# Editing a minibinder against a RanBP2-type domain-containing protein

The starting design is an 83-residue minibinder that rests three helices against its target, a RanBP2-type domain-containing protein from Gammaproteobacteria. The target sequence shown may be just one domain of that protein.

Target sequence: MRKLTTAPSIITINHYRNLLRSEGIDAFLRNEHLGSIVGEMPFQEVWPELWINNDLDYDRALQLIDAETLLQESPGEIWRCGNCGEDNEGQFAACWSCGLEN

Starting design: SFIADAKELLSIIDRTKPKNLKYLGEHIEVVMLDPVKKMKLSKKEKRQVLNIAYLMMRRVKRAGGDKELLRILEEVIREAKAQ

Structure prediction before any mutation:
Amino acid sequence: MRKLTTAPSIITINHYRNLLRSEGIDAFLRNEHLGSIVGEMPFQEVWPELWINNDLDYDRALQLIDAETLLQESPGEIWRCGNCGEDNEGQFAACWSCGLEN
Amino acid sequence: SFIADAKELLSIIDRTKPKNLKYLGEHIEVVMLDPVKKMKLSKKEKRQVLNIAYLMMRRVKRAGGDKELLRILEEVIREAKAQ
């Protein structure tokens, strides 16, 4: 077993786990529920950890996570909603906040 | 807040390869469906969760229409409208 990474977002970590599993890498989470104090706990003390069972997968697993991160960082042109002022990713057909169609 | 988490999940869904979308169903349940069922939503939160769910459904349909994801998203919409 080997730790790959940690992040404050359980959504991001779970997505990476599922991505790795889809590529045949046996990945799992640890510490996803450590800490019990709601709203006052520093997030880094309860950050979930992403692990793999087979250490030979380490470099491949990191490459897959890095490639997925780059895809998420390359959206279409960001547009600002003229109605509510919220930023939207370029592929959004409507504002996520107020529903104004682009 | 669960709205911020839902927006993050929308961004992830929009950038997830079609073959990997099936792994996001439990995240939609935890991040959106459970809060909508268990919390009293403000008018703004109700509007935002509905808009996010509609955007997610549009992406899921374009990526092959995964039936389980669509079922979960339809339930989110139904529960949010019942608020």

The binder's first helix spans two target regions: a mostly helical surface around Ile11 and His15, and loops carrying Glu89, Phe92 and Trp96. Its second helix lies along the helical surface, while its third meets the loops around target Trp96 and Ser97. All structures and binding effects here are computed rather than measured, so they may be mistaken.

Each round edits the working design, meaning the best design so far, and is compared with it.

## Round 1: L24F

Q: What happens when Leu24, in the binder's second helix, becomes phenylalanine?

A: L24F is predicted to strengthen binding greatly. Leucine only grazes target His15, whereas phenylalanine packs against it. The larger, flat ring probably fills space beside the histidine that leucine leaves open.

Elsewhere, binder His27 also comes against target His15, and binder Ile12 gains packing and a hydrogen bond from its backbone to target Gln72. Binder Asp14 loses its hydrogen bond to target Gln91. L24F enters the working design.

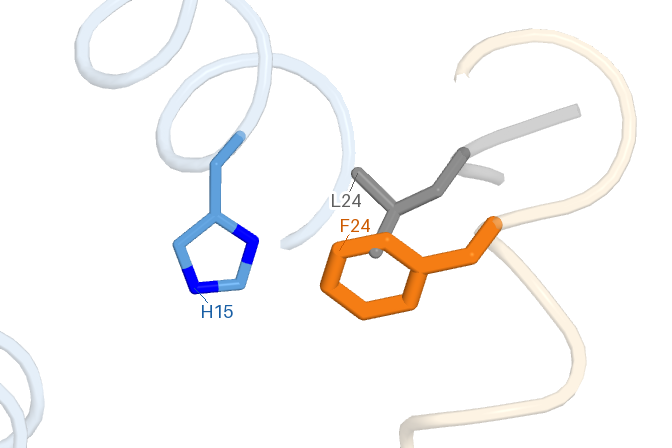
L24F beside target His15, with the old side chain in gray, the new one in orange and the target in blue. Only one of the repeated predictions is pictured each time, with dashes for its possible hydrogen bonds; the discussion ignores those that don't recur across predictions.

## Round 2: I12L

Q: How does the design fare when Ile12, in the binder's first helix, becomes its isomer leucine?

A: The calculation strongly disfavors I12L. Isoleucine sits against target Ile11, His15 and Gln72. Leucine keeps Ile11 and His15 but loses both the packing and the backbone hydrogen bond with Gln72.

Binder Asp5, Glu8 and His27 also lose their contacts with target Ile11, Thr12 and His15, respectively, although binder Asp14 regains its bond to target Gln91. Since the isomers differ in where they branch, shape seems to matter here beyond hydrophobicity. Ile12 stays.

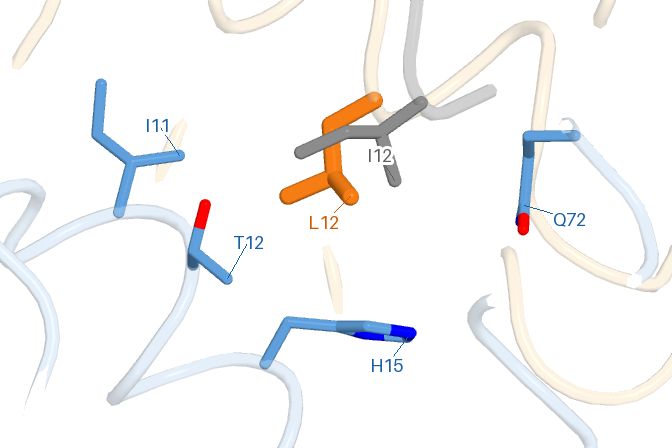
I12L among target Ile11, Thr12, His15 and Gln72.

## Round 3: L9D and S11D

Q: What follows from placing aspartate at both Leu9 and Ser11 in the binder's first helix?

A: Together, L9D and S11D are computed to be highly unfavorable. In the working design, Leu9 packs against target Ile11 and Ser11 hydrogen-bonds to target Glu89. The variant cannot be placed reliably on the target, so its contacts are unknown.

One aspartate would put charge against a hydrophobic side chain, and the other would face a like charge. Either could be responsible, and neither is kept.

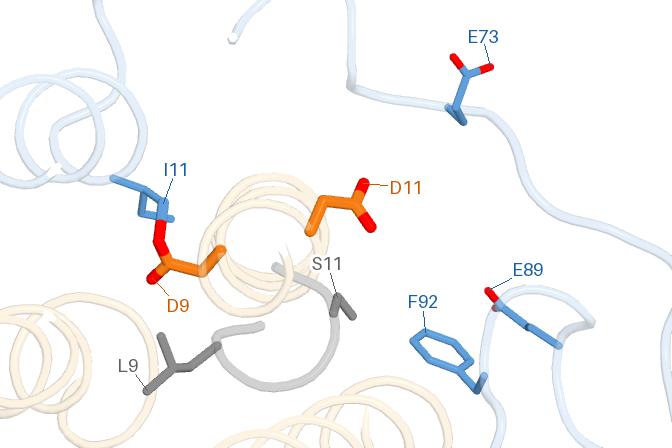
L9D and S11D with target Ile11, Glu73, Glu89 and Phe92.

## Round 4: D14Y

Q: Binder Asp14, in the first helix, becomes tyrosine. What is the effect?

A: D14Y is predicted to weaken binding. Both side chains lie against target Gln91 and Phe92, so the ring finds no new partner. Binder Leu55 gains contact with target Phe92, but binder Ile12 loses its packing and hydrogen bond with target Gln72, and binder Asp5 parts from target Ile11.

Accommodating a bulky, rigid ring may shift the first helix at the expense of its other contacts. The edit is dropped.

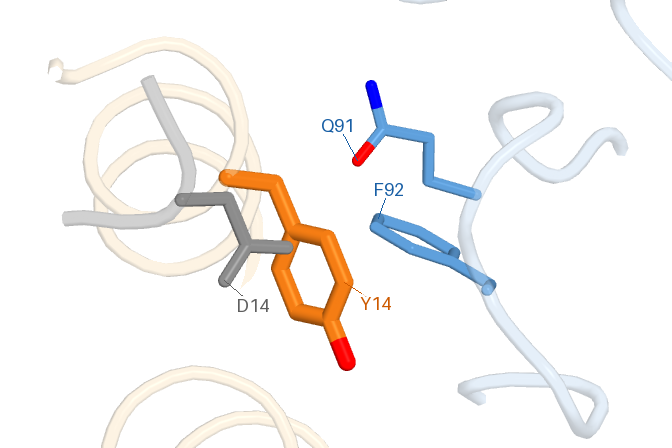
D14Y next to target Gln91 and Phe92.

## Round 5: I12V

Q: What does valine do in place of Ile12 in the binder's first helix?

A: A large weakening of binding is predicted for I12V. Valine still touches target Ile11 but gives up His15 and Gln72. As with leucine, binder Asp5 and Glu8 lose target Ile11 and Thr12, respectively, while binder Asp14 recovers its bond to target Gln91.

Valine branches like isoleucine but is a carbon shorter, which suggests that the site needs isoleucine's reach as well as its branching. The working design is unchanged.

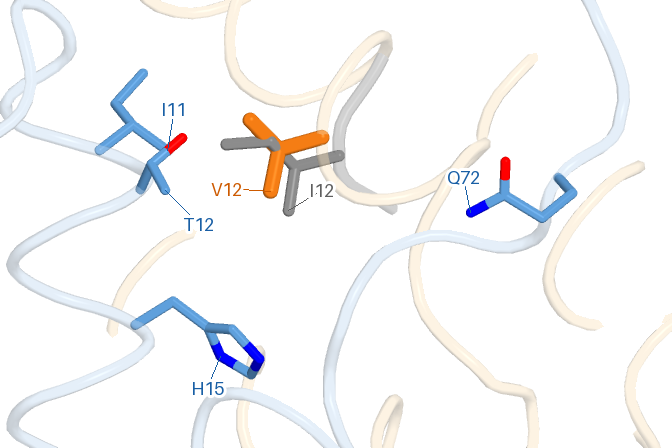
I12V with target Ile11, Thr12, His15 and Gln72.

## Round 6: T16S

Q: Thr16, in the loop after the binder's first helix, becomes serine. How does this compare?

A: T16S is favored by the calculation. Threonine makes only glancing contact with target His15, Glu68 and Gln72, while serine forms a hydrogen bond to Gln72.

Both residues carry a hydroxyl, so removing threonine's methyl group may let that hydroxyl turn toward the glutamine's amide. The working design now carries L24F and T16S.

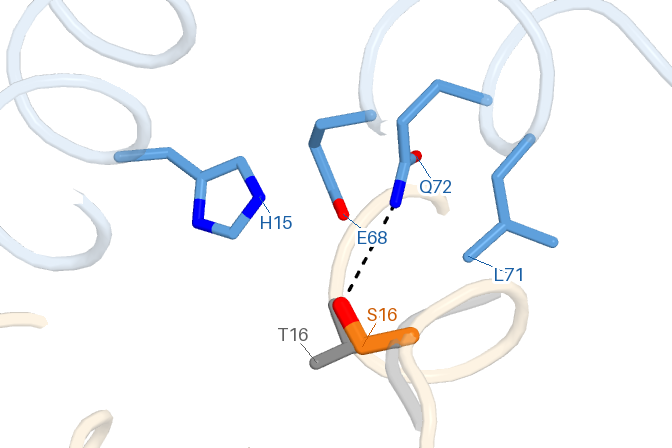
T16S near target His15, Glu68, Leu71 and Gln72.

## Round 7: K7I and N51I

Q: What if isoleucine replaces both Lys7 in the binder's first helix and Asn51 in its third?

A: K7I with N51I is predicted to weaken binding sharply. Both original residues rest on target Trp96, and Asn51 also hydrogen-bonds to the backbone of target Ser97. No dependable arrangement of the complex emerges for the variant.

An isoleucine side chain cannot make that hydrogen bond, and its branched shape may fit the tryptophan less well than lysine's flexible chain. The two effects cannot be separated, and both edits are discarded.

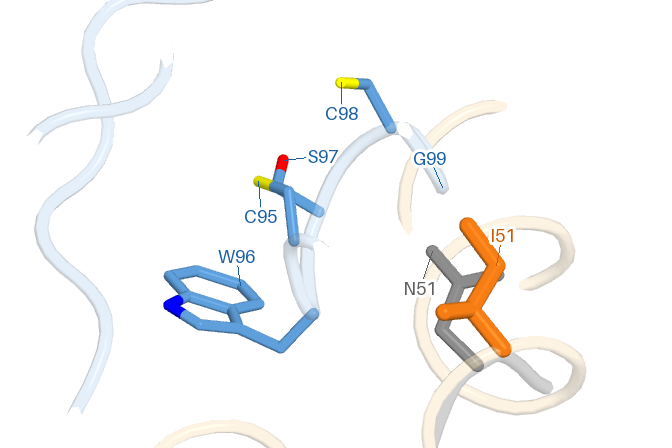
N51I beside target Cys95, Trp96, Ser97, Cys98 and Gly99.

## Round 8: K61R

Q: What comes of exchanging Lys61 for arginine in the binder's third helix?

A: K61R is computed to be about neutral. Neither side chain makes lasting contact with the target, and the positive charge is preserved, which plausibly explains why little changes. The working design keeps Lys61.

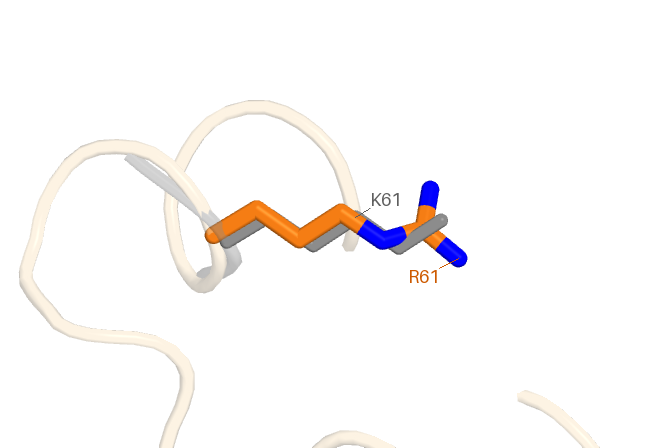
K61R, with no target residue close enough to be drawn.

## Round 9: R47Y

Q: How does tyrosine compare with Arg47 in the binder's third helix?

A: R47Y is heavily disfavored by the calculation. Arginine lies against target Cys98 and hydrogen-bonds to the backbone of target Ser97. With tyrosine, the binder's position is too uncertain to assign contacts.

A long, flexible hydrogen-bond donor may reach this loop in a way that a stiff ring cannot. Arg47 is retained.

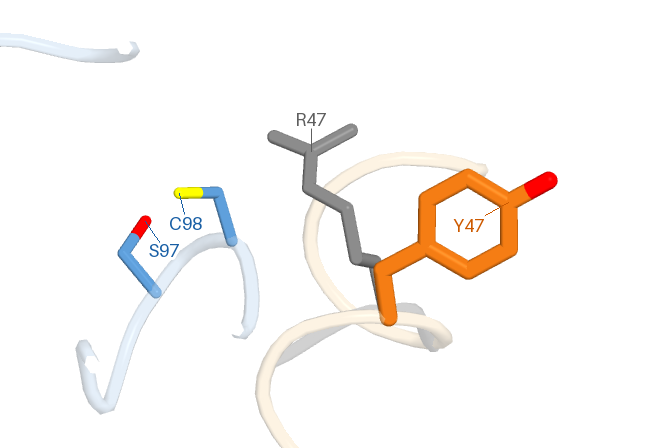
R47Y next to target Ser97 and Cys98.

## Round 10: S11E and E29K

Q: Binder Ser11, in the first helix, becomes glutamate, and Glu29, in the second, becomes lysine. What results?

A: S11E with E29K is computed to be very unfavorable. Ser11 hydrogen-bonds to target Glu89, whereas binder Glu29 has no consistent partner on the target. The variant yields no trustworthy model of the complex.

Repulsion between the new glutamate and target Glu89 is a reasonable suspect and would also fit round 3. However, both rounds include another edit, so neither isolates position 11. The pair is set aside.

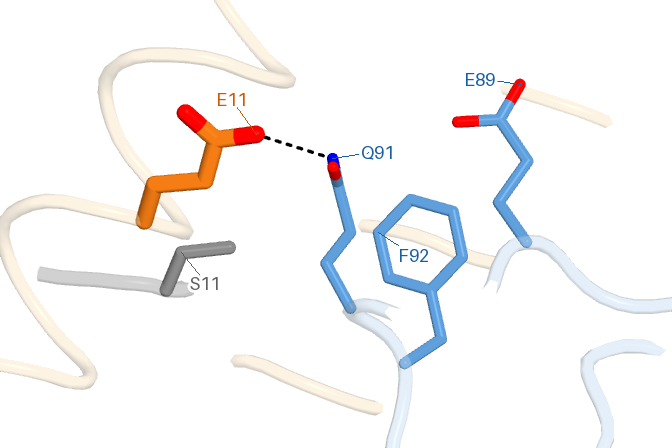
S11E with target Glu89, Gln91 and Phe92.

## Round 11: L55K

Q: What is the effect of lysine in place of Leu55 in the binder's third helix?

A: L55K is predicted to weaken binding substantially. Leucine nestles against target Phe92, Ala93, Ala94 and Trp96, a patch of aromatic rings and methyl groups. How the lysine variant would sit is unresolved.

Burying a charged amine there would probably strip away its water without supplying an opposite charge. Leu55 remains.

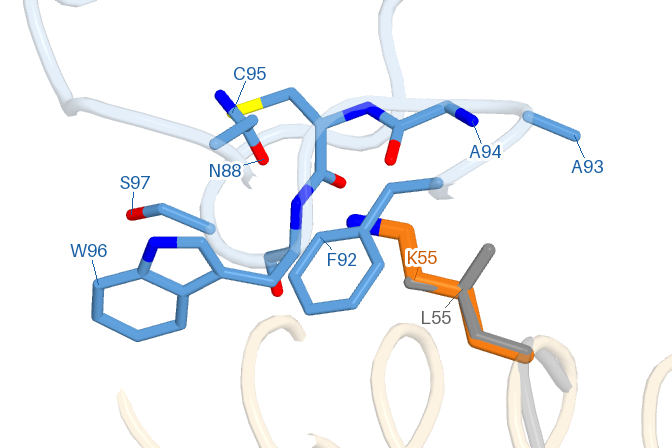
L55K laid onto the earlier design's pose, near target Phe92, Ala93, Ala94 and Trp96.

## Round 12: E8V

Q: Glu8, in the binder's first helix, becomes valine. How does the design respond?

A: The calculation disfavors E8V by a wide margin. Glutamate hydrogen-bonds to target Ser9 and Thr12 while packing against Ile11, and valine preserves only the packing. Binder His27 and Val31 also lose target Ile11, and binder Asp14 loses target Phe92.

New hydrogen bonds, from binder Arg15 to the backbone of target Ser74 and from binder His27 to target Asn18, apparently do not compensate. Glutamate's carboxylate suits hydroxyl-bearing partners and may help hold the helix in place. Glu8 is kept.

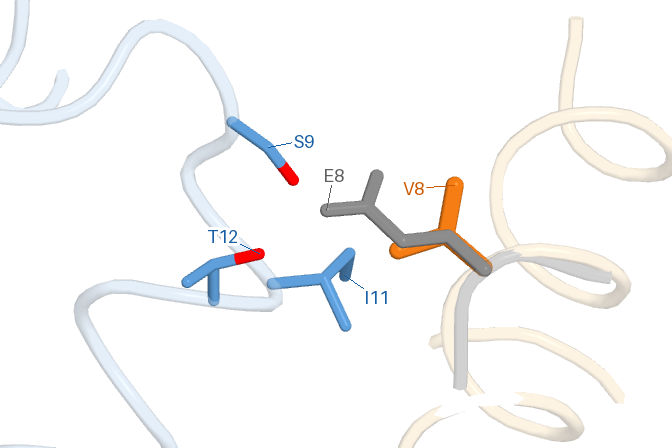
E8V beside target Ser9, Ile11 and Thr12.

## Round 13: K17I and H27Y

Q: What happens when the binder's loop residue Lys17 becomes isoleucine and its second-helix His27 becomes tyrosine?

A: Much weaker binding is predicted for K17I with H27Y. Position 17 only brushes target Leu71 with either side chain. His27 packs against target Ile11, Asn14 and His15, whereas tyrosine keeps only Asn14, adding a hydrogen bond to it.

The longer ring may fit this helical surface poorly, although a cost from K17I cannot be excluded. Neither edit is carried forward.

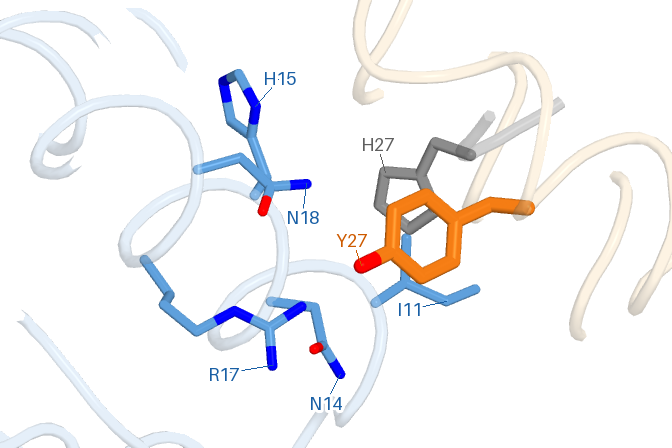
H27Y with target Ile11, Asn14, His15, Arg17 and Asn18.

## Round 14: I12S

Q: How does serine fare in place of Ile12 in the binder's first helix?

A: I12S is computed to be strongly unfavorable. Isoleucine bridges target Ile11, His15 and Gln72, while the serine variant has no well-defined placement.

Small, polar serine presumably cannot fill that space. Together with the leucine and valine results, this points to a close fit around isoleucine, which stays.

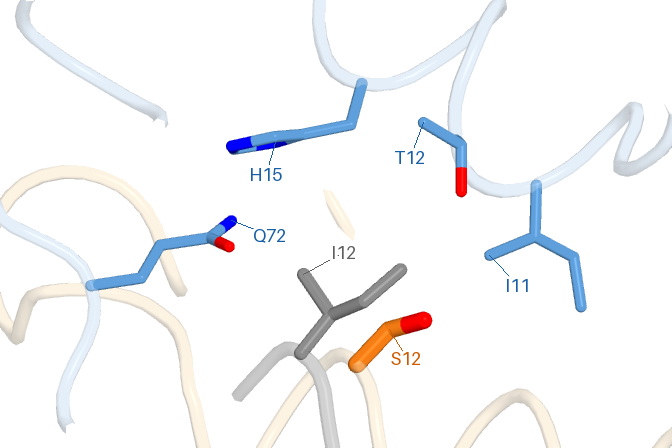
I12S among target Ile11, Thr12, His15 and Gln72.

## Round 15: D14M and V30S

Q: Binder Asp14, in the first helix, becomes methionine, and Val30, in the second, becomes serine. What follows?

A: D14M with V30S is predicted to strengthen binding by a large margin. In the current working design, Asp14 packs against target Gln91 and Phe92 and again hydrogen-bonds to Gln91. Methionine keeps the packing without the bond. Position 30 has no persistent target contact before or after. Elsewhere, binder Arg15 gains packing with target Pro75, and binder Arg58 forms a salt bridge with target Glu101.

Methionine removes a negative charge near target Glu89, and its flexible, nonpolar chain may settle against Phe92 more easily than the rigid tyrosine of round 4. Still, neither edit is tested alone, so the gain belongs to the pair. Both join the working design.

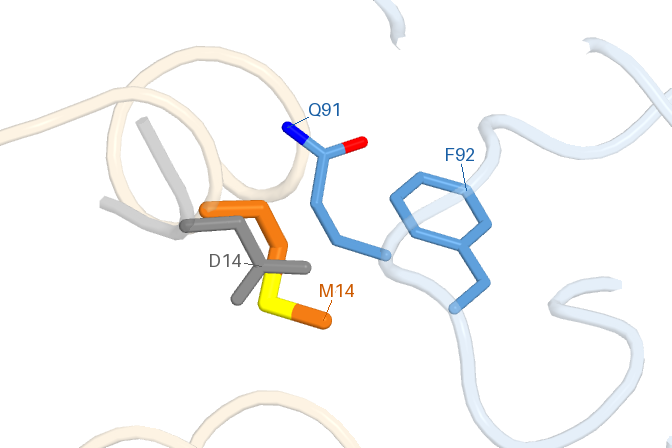
D14M next to target Gln91 and Phe92.

## Round 16: R15E

Q: What does reversing a charge do when Arg15, in the binder's first helix, becomes glutamate?

A: R15E is strongly disfavored by the calculation. Arginine forms a salt bridge with target Glu89, hydrogen-bonds to the backbone of Gln72, and lies along Gln72, Ser74 and Pro75. Glutamate still touches target Gln72 and Pro75 and gains packing and a hydrogen bond with Gln91, but it loses the other interactions and brings a like charge close to Glu89.

Binder Ser16 also loses its bond to target Gln72, and binder Leu55 loses target Phe92 and Ala93. Turning attraction into repulsion is the likely cause, and Arg15 stays.

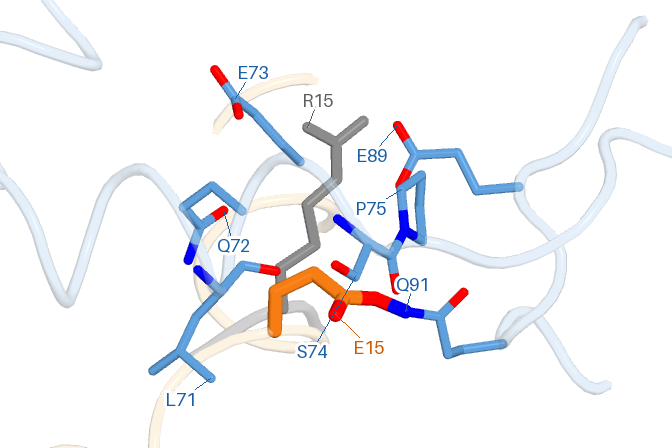
R15E with target Gln72, Ser74, Pro75, Glu89 and Gln91.

## The final design

The best design overall carries D14M, T16S, L24F and V30S. It is predicted to bind far more strongly than the starting design, and its interface is modelled with confidence.

Final sequence: SFIADAKELLSIIMRSKPKNLKYFGEHIESVMLDPVKKMKLSKKEKRQVLNIAYLMMRRVKRAGGDKELLRILEEVIREAKAQ

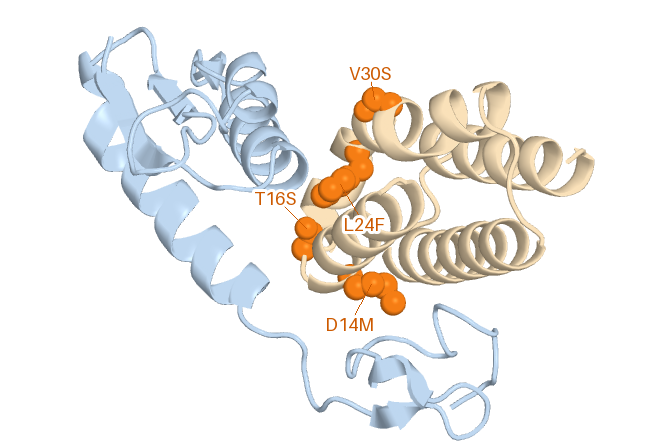
The whole final complex, with the target in pale blue, the binder in pale orange and the side chains that differ from the start as orange spheres.

## What this target wants from a binder

Around target Ile11 and His15, the predictions favor closely fitted packing: isoleucine at binder position 12 and phenylalanine at 24. Binder Leu9 and His27 also cover this surface, though they are changed only in paired edits. At its polar edges, the calculation favors binder Glu8 for target Ser9 and Thr12, and binder Ser16 for target Gln72.

Near target Glu89, the favored arrangement is a positive Arg15 on the binder, with a small hydrogen-bonding Ser11 and a flexible, nonpolar Met14. The evidence for those last two comes from paired edits. On the loop from target Phe92 to Cys98, the predictions favor hydrophobic binder Leu55 and long, flexible Arg47, with binder Lys7 and Asn51 retained against target Trp96.

The predictions argue against acidic side chains facing target Glu89, a charge on the hydrophobic patch beneath binder position 55, and tyrosine at binder positions 14 or 47. They also disfavor trading the hydrogen bonds of binder Glu8 for packing alone, or replacing binder Ile12, even with residues as similar as leucine and valine.